# Mutations in an antibody Fv against a DUF7848 domain-containing protein

The target is a DUF7848 domain-containing protein from Streptomycetaceae.

Target sequence: MSTRAIYRHVVHTIRHAPEGGITYEAFCVTGGCGAESGPHPEQEAAQDWALRHTGRTGHDLFRRVFTDHAEVTRAE

Starting Fv, numbered sequentially along each chain: VH: QVHLVQSGSELKKPGASVKVSCKASGYTFTDYVFKWVRQAPGQGLEWMGWINADTGETAYAQGFTGRFVFSLDTSVDTAFLEISSLKTEDTGIYYCATHKDYRRLRNPYSVYDREVWGRGTLVTVSS VL: QSVLTQPPSASGTPGQSVNISCSGSSSNIGENLVYWYQQLPGTAPKLLIYRNNERRSGVPDRFSGSKSDTSASLAISGLRSEDEADYYCATFGDDSPVFLFGGGTKLTVL

Predicted starting complex, target first:
């Protein structure tokens, strides 16, 4: 591991890569429930699933996962 | 690498009680949820509910809210199912199964891939 | 209400393909992920498929799951004699806590 080198940084930008879209998922984390929304391309679909799950079960805590891709572009 | 060892077969009379054990070995016991499943002779699977080994929280399927009790002994890494006031229709094989609590994993996608089952405990209730 | 219906039996010969269906409702299969379990004679059930179509590690790729609307299907291609077992679909239903097993399908390989 080198700690003495100083490199000139080239400016880069990072942004969401829209071609990959975003995947939205919800996981019920109540005790041992184990229910999941599965992957949805729209946030509202995963959210609606969680709201309906709460209405049926009373379970009210969810882990949400959002997955996208990022593109790094050199700012010349 | 979680392994579940269930207690041996039980022969009981109606009105008695039984306590089935499910001993876990592997990593941290309190990271897991334990599920219970009944299978009557020649019949399909009936999901009974779960107990969370960290919190002691339980949930029971309809039909199992009375005489069926899930419990834990964390000093010996064991989950228990107790059935009171046994009836002949309680005859069957009782399975425990486990997977990690979603709250205990950074990667939620592996939970069911790592689901583990005990080999079952036969409980026979006859006059 | 939340009943998962499977054919009680299915059969095929080695090398053939078979599909095992699982019919439910909008509130169970329609909204929730489907799981498939295999129970070999005299053994505990084991999970084959989760999240509709994800194979558990070690499950051969000749097992596949699919879901459409309120129904699910387990497809087994290249049947082998060791595939002879009971197969259960499962999903989440209306009541808490609710994991539901289908009635099971006995697969015979001739």
């Amino acid at each position: 591991m080198s700690t003495r080198a100083i490199y000139r940084h080239v400016v880069h930008t990072i942004r969401h890569a829209p071609e990959g879209g975003i995947t939205y998922e919800a996981f019920c984390v109540t005790g041992g429930c184990g229910a999941e929304s599965g992957p949805h391309p729209e946030q509202e679909a995963a959210q609606d699933w969680a709201l309906r799950h709460t209405g049926r079960t009373g379970h009210d805590l969810f882990r949400r996962v959002f997955t996208d891709h990022a593109e790094v572009t050199r700012a010349e | 690498q979680v392994h579940l060892v269930q207690s041996g077969s039980e022969l009981k009379k109606p009105g008695a009680s039984v306590k089935v054990s499910c001993k876990a070995s592997g990593y941290t016991f309190t990271d897991y949820v334990f599920k219970w499943v009944r299978q009557a002779p020649g019949q399909g699977l009936e999901w009974m509910g779960w107990i969370n080994a960290d919190t002691g929280e339980t949930a029971y399927a309809q039909g199992f809210t009375g005489r069926f009790v899930f419990s834990l002994d964390t000093s010996v890494d064991t989950a228990f199912l107790e059935i009171s006031s046994l009836k002949t229709e309680d005859t069957g094989i009782y399975y425990c199964a486990t997977h990690k609590d979603y709250r205990r994993l950074r990667n939620p996608y592996s939970v069911y891939d790592r689901e583990v089952w005990g080999r079952g405990t036969l409980v026979t209730v006859s006059s | 209400q939340s009943v998962l219906t499977q054919p009680p039996s299915a059969s095929g010969t080695p090398g053939q393909s078979v599909n095992i269906s699982c019919s439910g409702s909008s509130s169970n299969i329609g909204e929730n992920l489907v799981y498939w379990y295999q129970q070999l004679p005299g053994t505990a059930p084991k999970l084959l498929i989760y999240r509709n179509n994800e194979r558990r590690s070690g499950v051969p790729d000749r097992f596949s799951g699919s879901k459409s609307d309120t129904s699910a299907s387990l497809a087994i291609s290249g049947l082998r004699s060791e595939d002879e077992a009971d197969y259960y679909c499962a999903t989440f239903g209306d009541d808490s806590p609710v994991f539901l097993f289908g009635g099971g399908t006995k697969l015979t390989v001739l």

Every structure and binding outcome below is a computational prediction, not a measurement.

## Glutamate in place of heavy-chain Arg103, isoleucine in place of light-chain Ser96

Arg103, in CDR-H3, lies against target Val29 and hydrogen-bonds to its backbone; Ser96, in CDR-L3, has no stable contact. When these mutations enter the starting design, predicted binding declines. Glu103 keeps the packing but loses the bond, and Ile96 grazes target Arg56. The charge reversal may contribute.

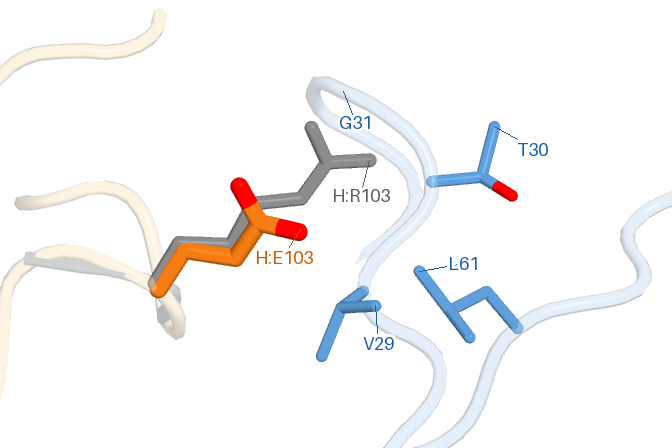
Glutamate (orange) in place of heavy-chain Arg103 (gray), near target Val29, Thr30 and Gly31 (blue). Dashes in these pictures mark polar contacts in a single prediction; only those that persist from model to model count as bonds in the text.

## Glycine in place of heavy-chain Tyr102, lysine in place of light-chain Arg51, tyrosine in place of light-chain Phe92

Tyr102 (CDR-H3) contacts target Phe27, Gly34, Glu36 and Arg63. Arg51 (CDR-L2) pairs with target Glu25 and Glu36, and Phe92 (CDR-L3) covers target Cys33 to Ala35. After these mutations, the Fv shows a predicted loss in affinity. No reliable binding geometry emerges, perhaps because three contact sites change together.

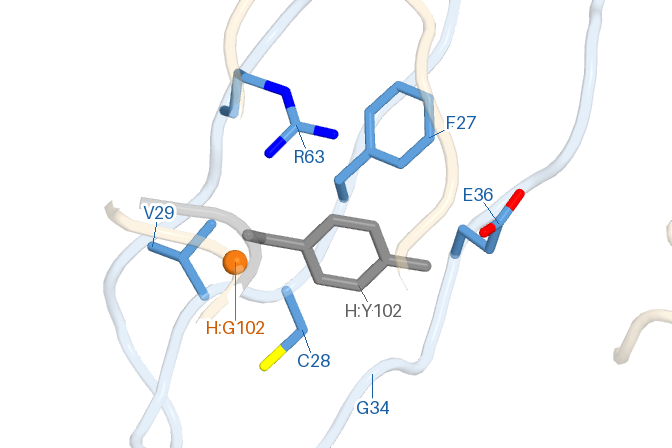
Glycine in place of heavy-chain Tyr102, near target Phe27, Gly34 and Glu36.

## Arginine in place of heavy-chain Tyr102, glycine in place of light-chain Asp95, alanine in place of light-chain Pro97

Tyr102 hydrogen-bonds to target Glu36, while the two CDR-L3 residues have no lasting contacts. The predicted verdict is an improved binder, which becomes the incumbent. Arg102 forms a salt bridge with Glu36 and bonds to the target backbone at Cys28, Gly34 and Ala35. Gly95 makes a backbone bond with target Arg56, while Ala97 stays unengaged. Arginine's multiple donors plausibly suit exposed carbonyls, though no mutation is isolated.

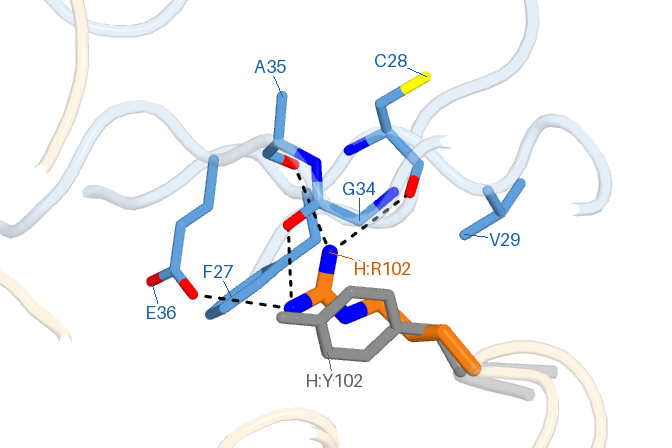
Arginine in place of heavy-chain Tyr102, with target Cys28, Gly34, Ala35 and Glu36.

## Arginine in place of heavy-chain Tyr112, proline in place of light-chain Ser27, histidine in place of light-chain Ser96

Tyr112 (CDR-H3) rests on target Gly34 and Ser27 (CDR-L1) on target Arg56; the Ser96 backbone now bonds to target His59. With these mutations, modelled binding holds steady, and the incumbent stays. Pro27 retains its contact and His96 adds a bond to His59, possibly offsetting Arg112, which only brushes target Cys33.

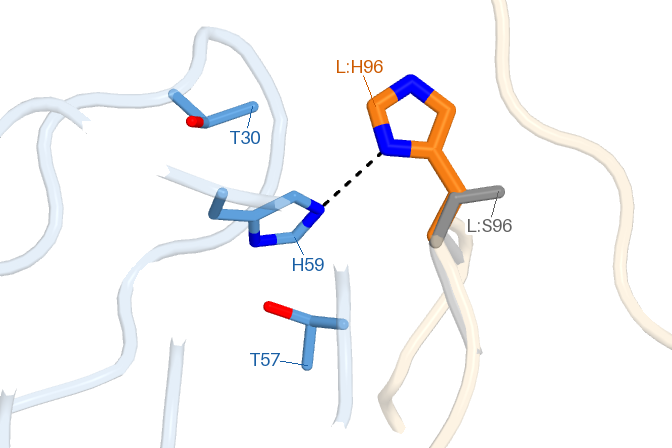
Histidine in place of light-chain Ser96, near target Thr57 and His59.

## Alanine in place of heavy-chain Arg102, leucine in place of heavy-chain Tyr109, lysine in place of heavy-chain Tyr112

These CDR-H3 residues supply the network around target Glu36, contacts with target Glu25 and Phe27, and packing on target Gly34, respectively. After the mutations, computed affinity falls below the incumbent's. Ala102 loses the salt bridge, Leu109 cannot hydrogen-bond to Glu25, and Lys112 disengages. These combined losses probably explain the decline.

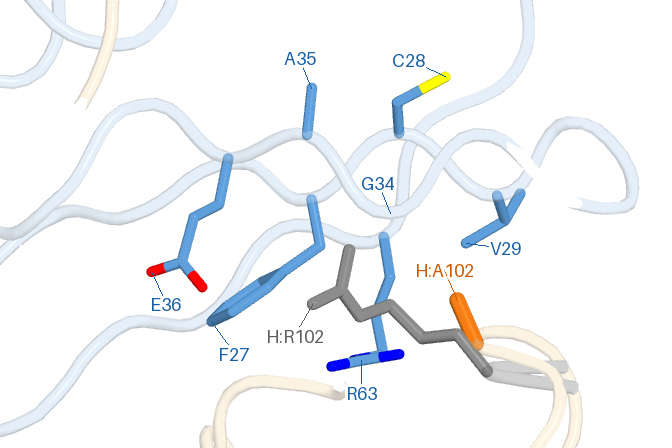
Alanine in place of heavy-chain Arg102, near target Phe27, Val29 and Glu36.

## Asparagine in place of heavy-chain Arg103, tyrosine in place of light-chain Glu31, leucine in place of light-chain Asn32

Arg103 holds target Val29. In CDR-L1, Glu31 forms salt bridges with the target's helical Arg52 and Arg56, and Asn32 lightly touches target Ala35 and Trp49. This design is predicted to be severely impaired. Asn103 preserves the Val29 contacts, and Leu32 skims Ala35. Tyr31 packs broadly along the helix but forfeits both salt bridges, suggesting that bulk cannot replace charge here.

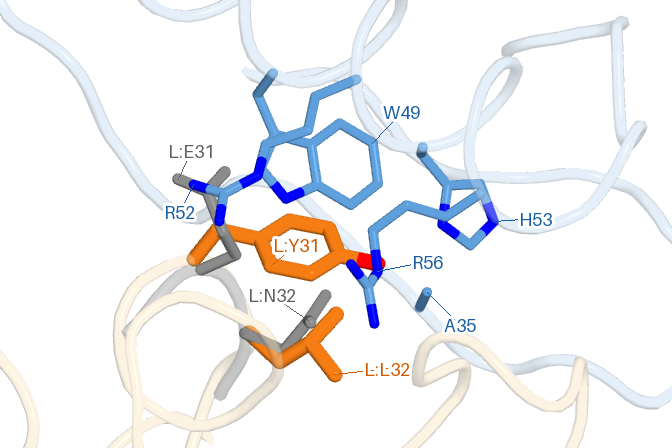
Tyrosine and leucine in place of light-chain Glu31 and Asn32, near target Trp49, Arg52 and Arg56.

## Histidine in place of heavy-chain Trp50, aspartate in place of heavy-chain Leu105, asparagine in place of light-chain Arg51

Trp50 (CDR-H2) covers target Thr30 to Gly32, the Leu105 backbone (CDR-H3) bonds to target Arg63, and Arg51 bridges two target glutamates. When all three change, predicted binding declines sharply. The Fv has no dependable placement; a smaller ring and lost charge pairing are plausible causes.

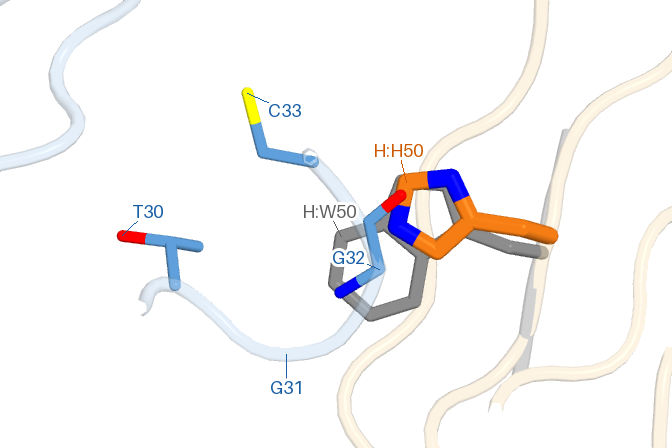
Histidine in place of heavy-chain Trp50, overlaid on the incumbent's pose near target Thr30 to Cys33.

## Histidine in place of heavy-chain Arg102, aspartate in place of light-chain Glu31, lysine in place of light-chain Arg56

Arg102 pairs with target Glu36 and Glu31 with the two helical target arginines; light-chain Arg56 (CDR-L2) has no persistent contact. After these mutations, predicted affinity matches the incumbent's, and none is kept. Asp31 preserves both salt bridges, and Lys56 remains uninvolved. His102 loses the Glu36 pairing but contacts target Cys28, Gly34 and Arg63, so that salt bridge appears dispensable.

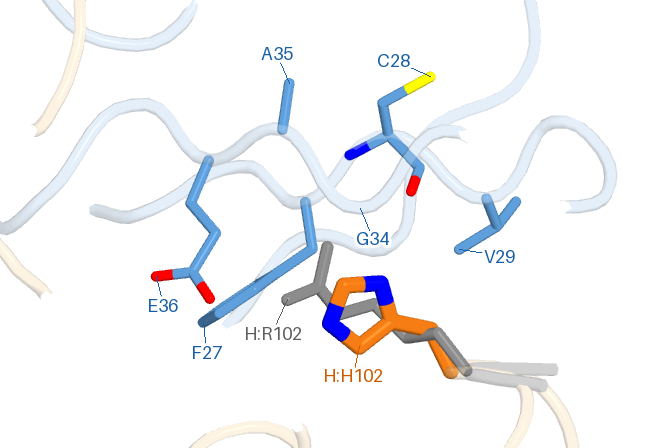
Histidine in place of heavy-chain Arg102, near target Cys28, Gly34 and Glu36.

## Proline in place of heavy-chain Asn52, threonine in place of heavy-chain Arg103, isoleucine in place of light-chain Ser96

Asn52 (CDR-H2), Arg103 and Ser96 hydrogen-bond to target Gly31, Val29 and His59, respectively. The computed verdict is an equivalent binder, and the incumbent remains. Pro52 and Thr103 keep their packing without the bonds, while Ile96 retains its backbone bond. The lost bonds seem to matter little, which argues against blaming the Val29 bond for the Glu103 design's decline.

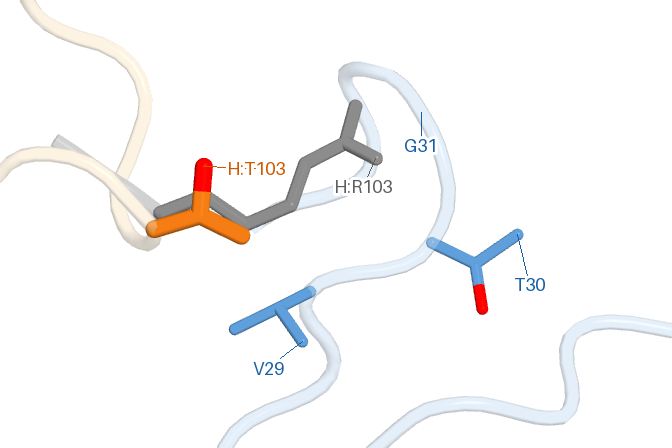
Threonine in place of heavy-chain Arg103, near target Val29, Thr30 and Gly31.

## Aspartate in place of light-chain Ser27, glycine in place of light-chain Leu33, arginine in place of light-chain Gly95

Ser27 and Gly95 contact target Arg56, and Leu33 (CDR-L1) sits against target Glu36 and Gly38. With these mutations, modelled binding drops steeply. No trustworthy complex results. Arg95 may repel Arg56, and glycine removes the leucine's packing surface.

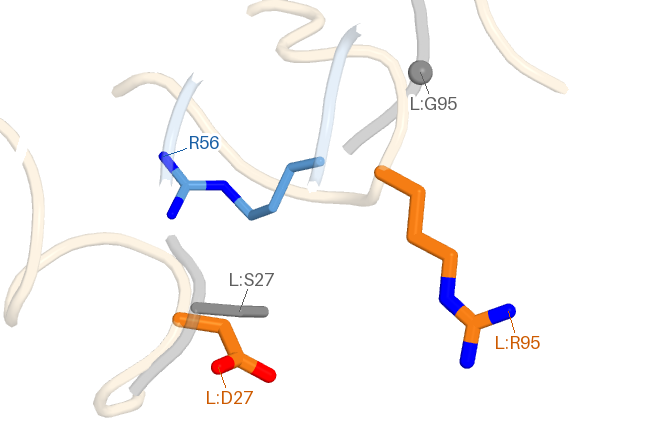
Arginine and aspartate in place of light-chain Gly95 and Ser27, near target Arg56.

## Arginine in place of light-chain Ser27, leucine in place of light-chain Phe92

Ser27 abuts target Arg56, and Phe92 lies across target Cys33 to Ala35. After the pair of mutations, the Fv loses predicted affinity. Arg27 brings positive charge close to Arg56, and Leu92 only grazes target Ala35 and His53. Heavy-chain Arg102 and Tyr112 also lose target Gly34. Repulsion and looser packing may both contribute.

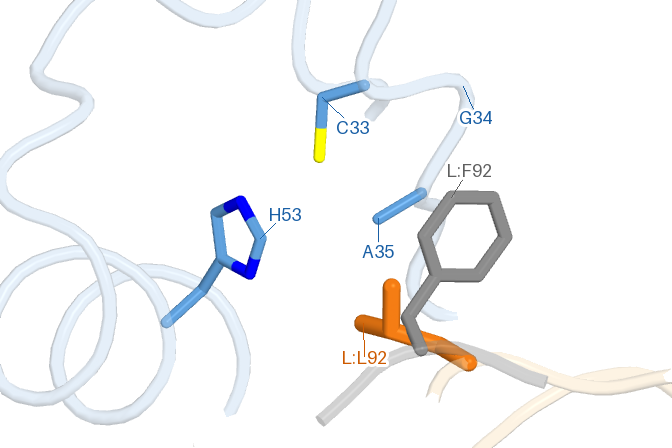
Leucine in place of light-chain Phe92, near target Cys33, Gly34, Ala35 and His53.

## Phenylalanine in place of heavy-chain Tyr112, aspartate in place of light-chain Glu31

Tyr112 meets target Gly34, and Glu31 pairs with target Arg52 and Arg56. The prediction is an improved binder, and both mutations carry forward. Phe112 keeps the packing and Asp31 both salt bridges, while light-chain Asp94 loses its bridge to target Arg56. The contacts do not explain the gain.

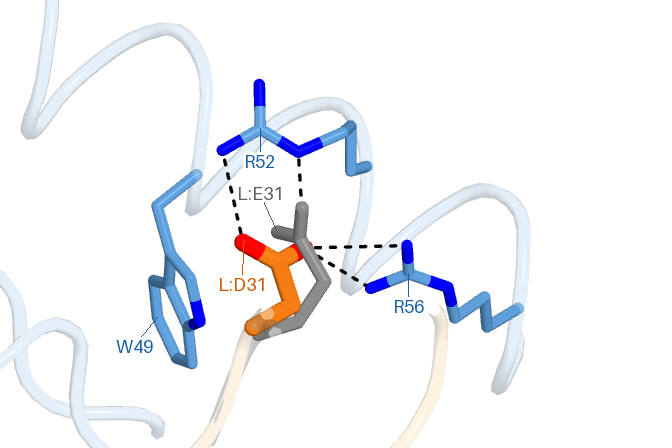
Aspartate in place of light-chain Glu31, with target Trp49, Arg52 and Arg56.

## Alanine in place of heavy-chain Val33, proline in place of light-chain Ser96, proline in place of light-chain Val98

Val33 (CDR-H1) touches target Gly32, Ser96 bonds to target His59, and Val98 (CDR-L3) touches target Thr57. When these mutations are introduced, predicted binding improves, giving a new incumbent. Ala33 makes only light contact, Pro96 keeps the backbone bond, and Pro98 spreads across target Cys33, Thr57 and His59. Light-chain Asn32 regains a bond to target Trp49. The prolines may stiffen CDR-L3 in a complementary shape.

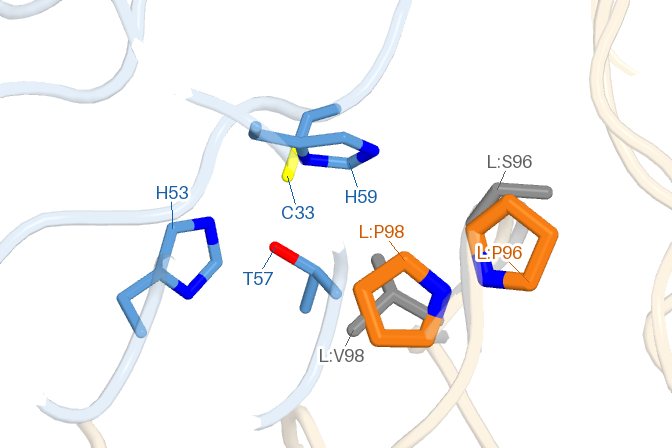
Prolines in place of light-chain Ser96 and Val98, near target Cys33, Thr57 and His59.

## Tyrosine in place of heavy-chain Ala33, glutamine in place of heavy-chain Asn52, serine in place of light-chain Asp31

Ala33 skims target Gly31 and Gly32, Asn52 bonds to Gly31, and Asp31 pairs with the helical target arginines. After these mutations, computed affinity decreases. Tyr33 covers both glycines, Gln52 disengages, and Ser31 trades two salt bridges for a hydrogen bond to target Arg56. As with Tyr31, lost charge is a likely cause.

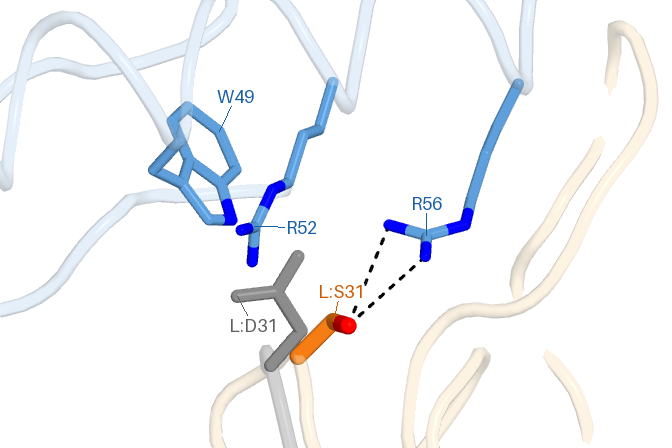
Serine in place of light-chain Asp31, near target Trp49, Arg52 and Arg56.

## Histidine in place of heavy-chain Leu105, histidine in place of light-chain Leu33, tyrosine in place of light-chain Pro98

Leu105 bonds to target Arg63, Leu33 contacts target Glu36 and Gly38, and Pro98 contacts target Cys33, Thr57 and His59. The modelled verdict is a greatly impaired binder. His33 bonds to Glu36 but leaves Gly38, His105 loses the Arg63 bond, and Tyr98 loses Thr57. Heavy-chain Tyr109 also releases target Glu25, suggesting that the new rings disturb the wider fit.

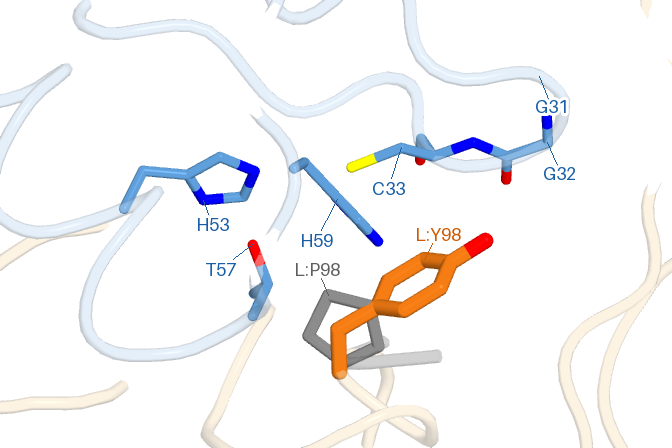
Tyrosine in place of light-chain Pro98, near target Cys33, Thr57 and His59.

## Glutamate in place of light-chain Asn32, glutamate in place of light-chain Phe92, arginine in place of light-chain Gly95

These residues contact target Trp49, Cys33 to Ala35, and Arg56, respectively. With all three mutated, predicted binding falls far below the incumbent's. The docking arrangement becomes uncertain. Burying a carboxylate in place of the phenyl ring is probably costly, and Arg95 may again repel Arg56.

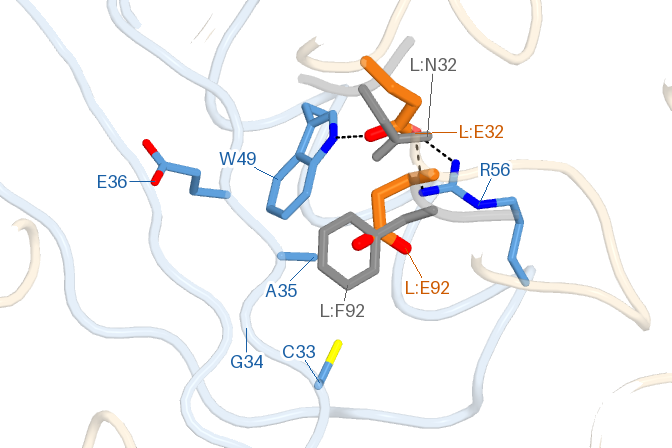
Glutamates in place of light-chain Phe92 and Asn32, near target Cys33 to Glu36 and Trp49.

## Asparagine in place of heavy-chain Arg102, aspartate in place of light-chain Gly95, threonine in place of light-chain Pro96

Arg102 engages target Phe27 to Val29 and Gly34 to Glu36, while the Gly95 and Pro96 backbones bond to target Arg56 and His59. After these mutations, the predicted loss in affinity is large. Asp95 keeps its bond, Thr96 disengages, and Asn102 loses Gly34 to Glu36. Heavy-chain Leu105 and Arg106 lose their bonds to target Arg63, so both CDR3 loops may have shifted.

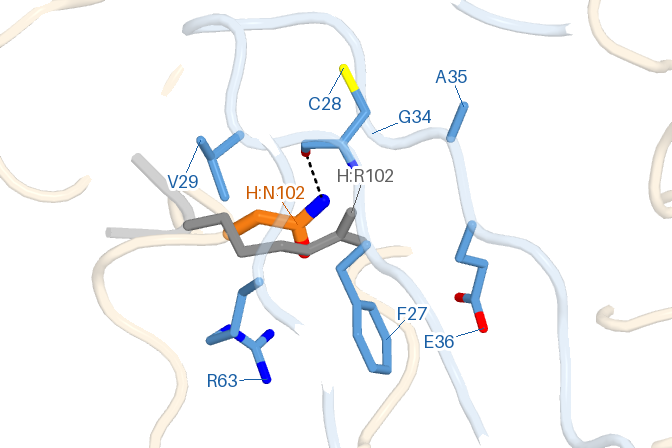
Asparagine in place of heavy-chain Arg102, near target Cys28, Val29, Glu36 and Arg63.

## The final design and what the predictions favor

The best design carries heavy-chain Ala33, Arg102 and Phe112 with light-chain Asp31, Gly95, Pro96, Ala97 and Pro98. It has a confidently modelled interface and is predicted to bind far better than the start.

Final sequence: VH: QVHLVQSGSELKKPGASVKVSCKASGYTFTDYAFKWVRQAPGQGLEWMGWINADTGETAYAQGFTGRFVFSLDTSVDTAFLEISSLKTEDTGIYYCATHKDRRRLRNPYSVFDREVWGRGTLVTVSS VL: QSVLTQPPSASGTPGQSVNISCSGSSSNIGDNLVYWYQQLPGTAPKLLIYRNNERRSGVPDRFSGSKSDTSASLAISGLRSEDEADYYCATFGDGPAPFLFGGGTKLTVL

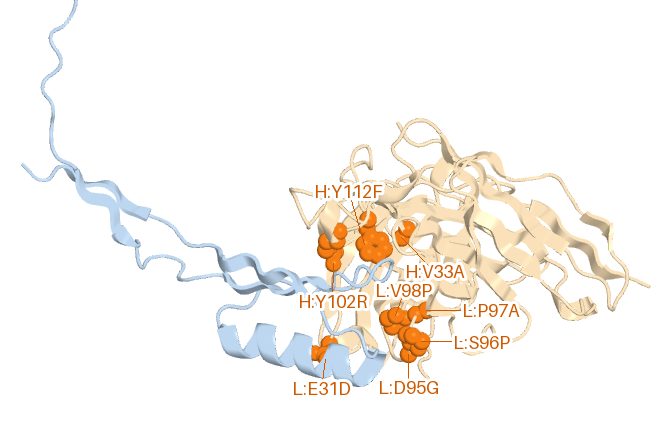
The final complex, with the target pale blue, the Fv pale orange and mutated side chains as orange spheres.

Because mutations come in groups, preferences at single positions are inferences. The predictions favor complementary charge: an acidic light-chain residue 31 facing target Arg52 and Arg56, and light-chain Arg51 facing target Glu25 and Glu36. Heavy-chain position 102 suits a large hydrogen-bond donor that reaches the target backbone, with arginine retained and histidine tolerated.

Aromatic rings suit the target's glycine-rich loop, supplied by heavy-chain Trp50 and Phe112 and light-chain Phe92. Heavy-chain Tyr109 covers target Phe27 and bonds to target Glu25, light-chain Leu33 provides nonpolar packing, and the CDR-H3 backbone holds target Arg63. In CDR-L3, Gly95, Pro96 and Pro98 fit against target Arg56 to His59.

The predictions disfavor a neutral light-chain residue 31, arginine at light-chain 27 or 95, small residues at heavy-chain 102, and replacement of light-chain Phe92, Leu33 or Arg51.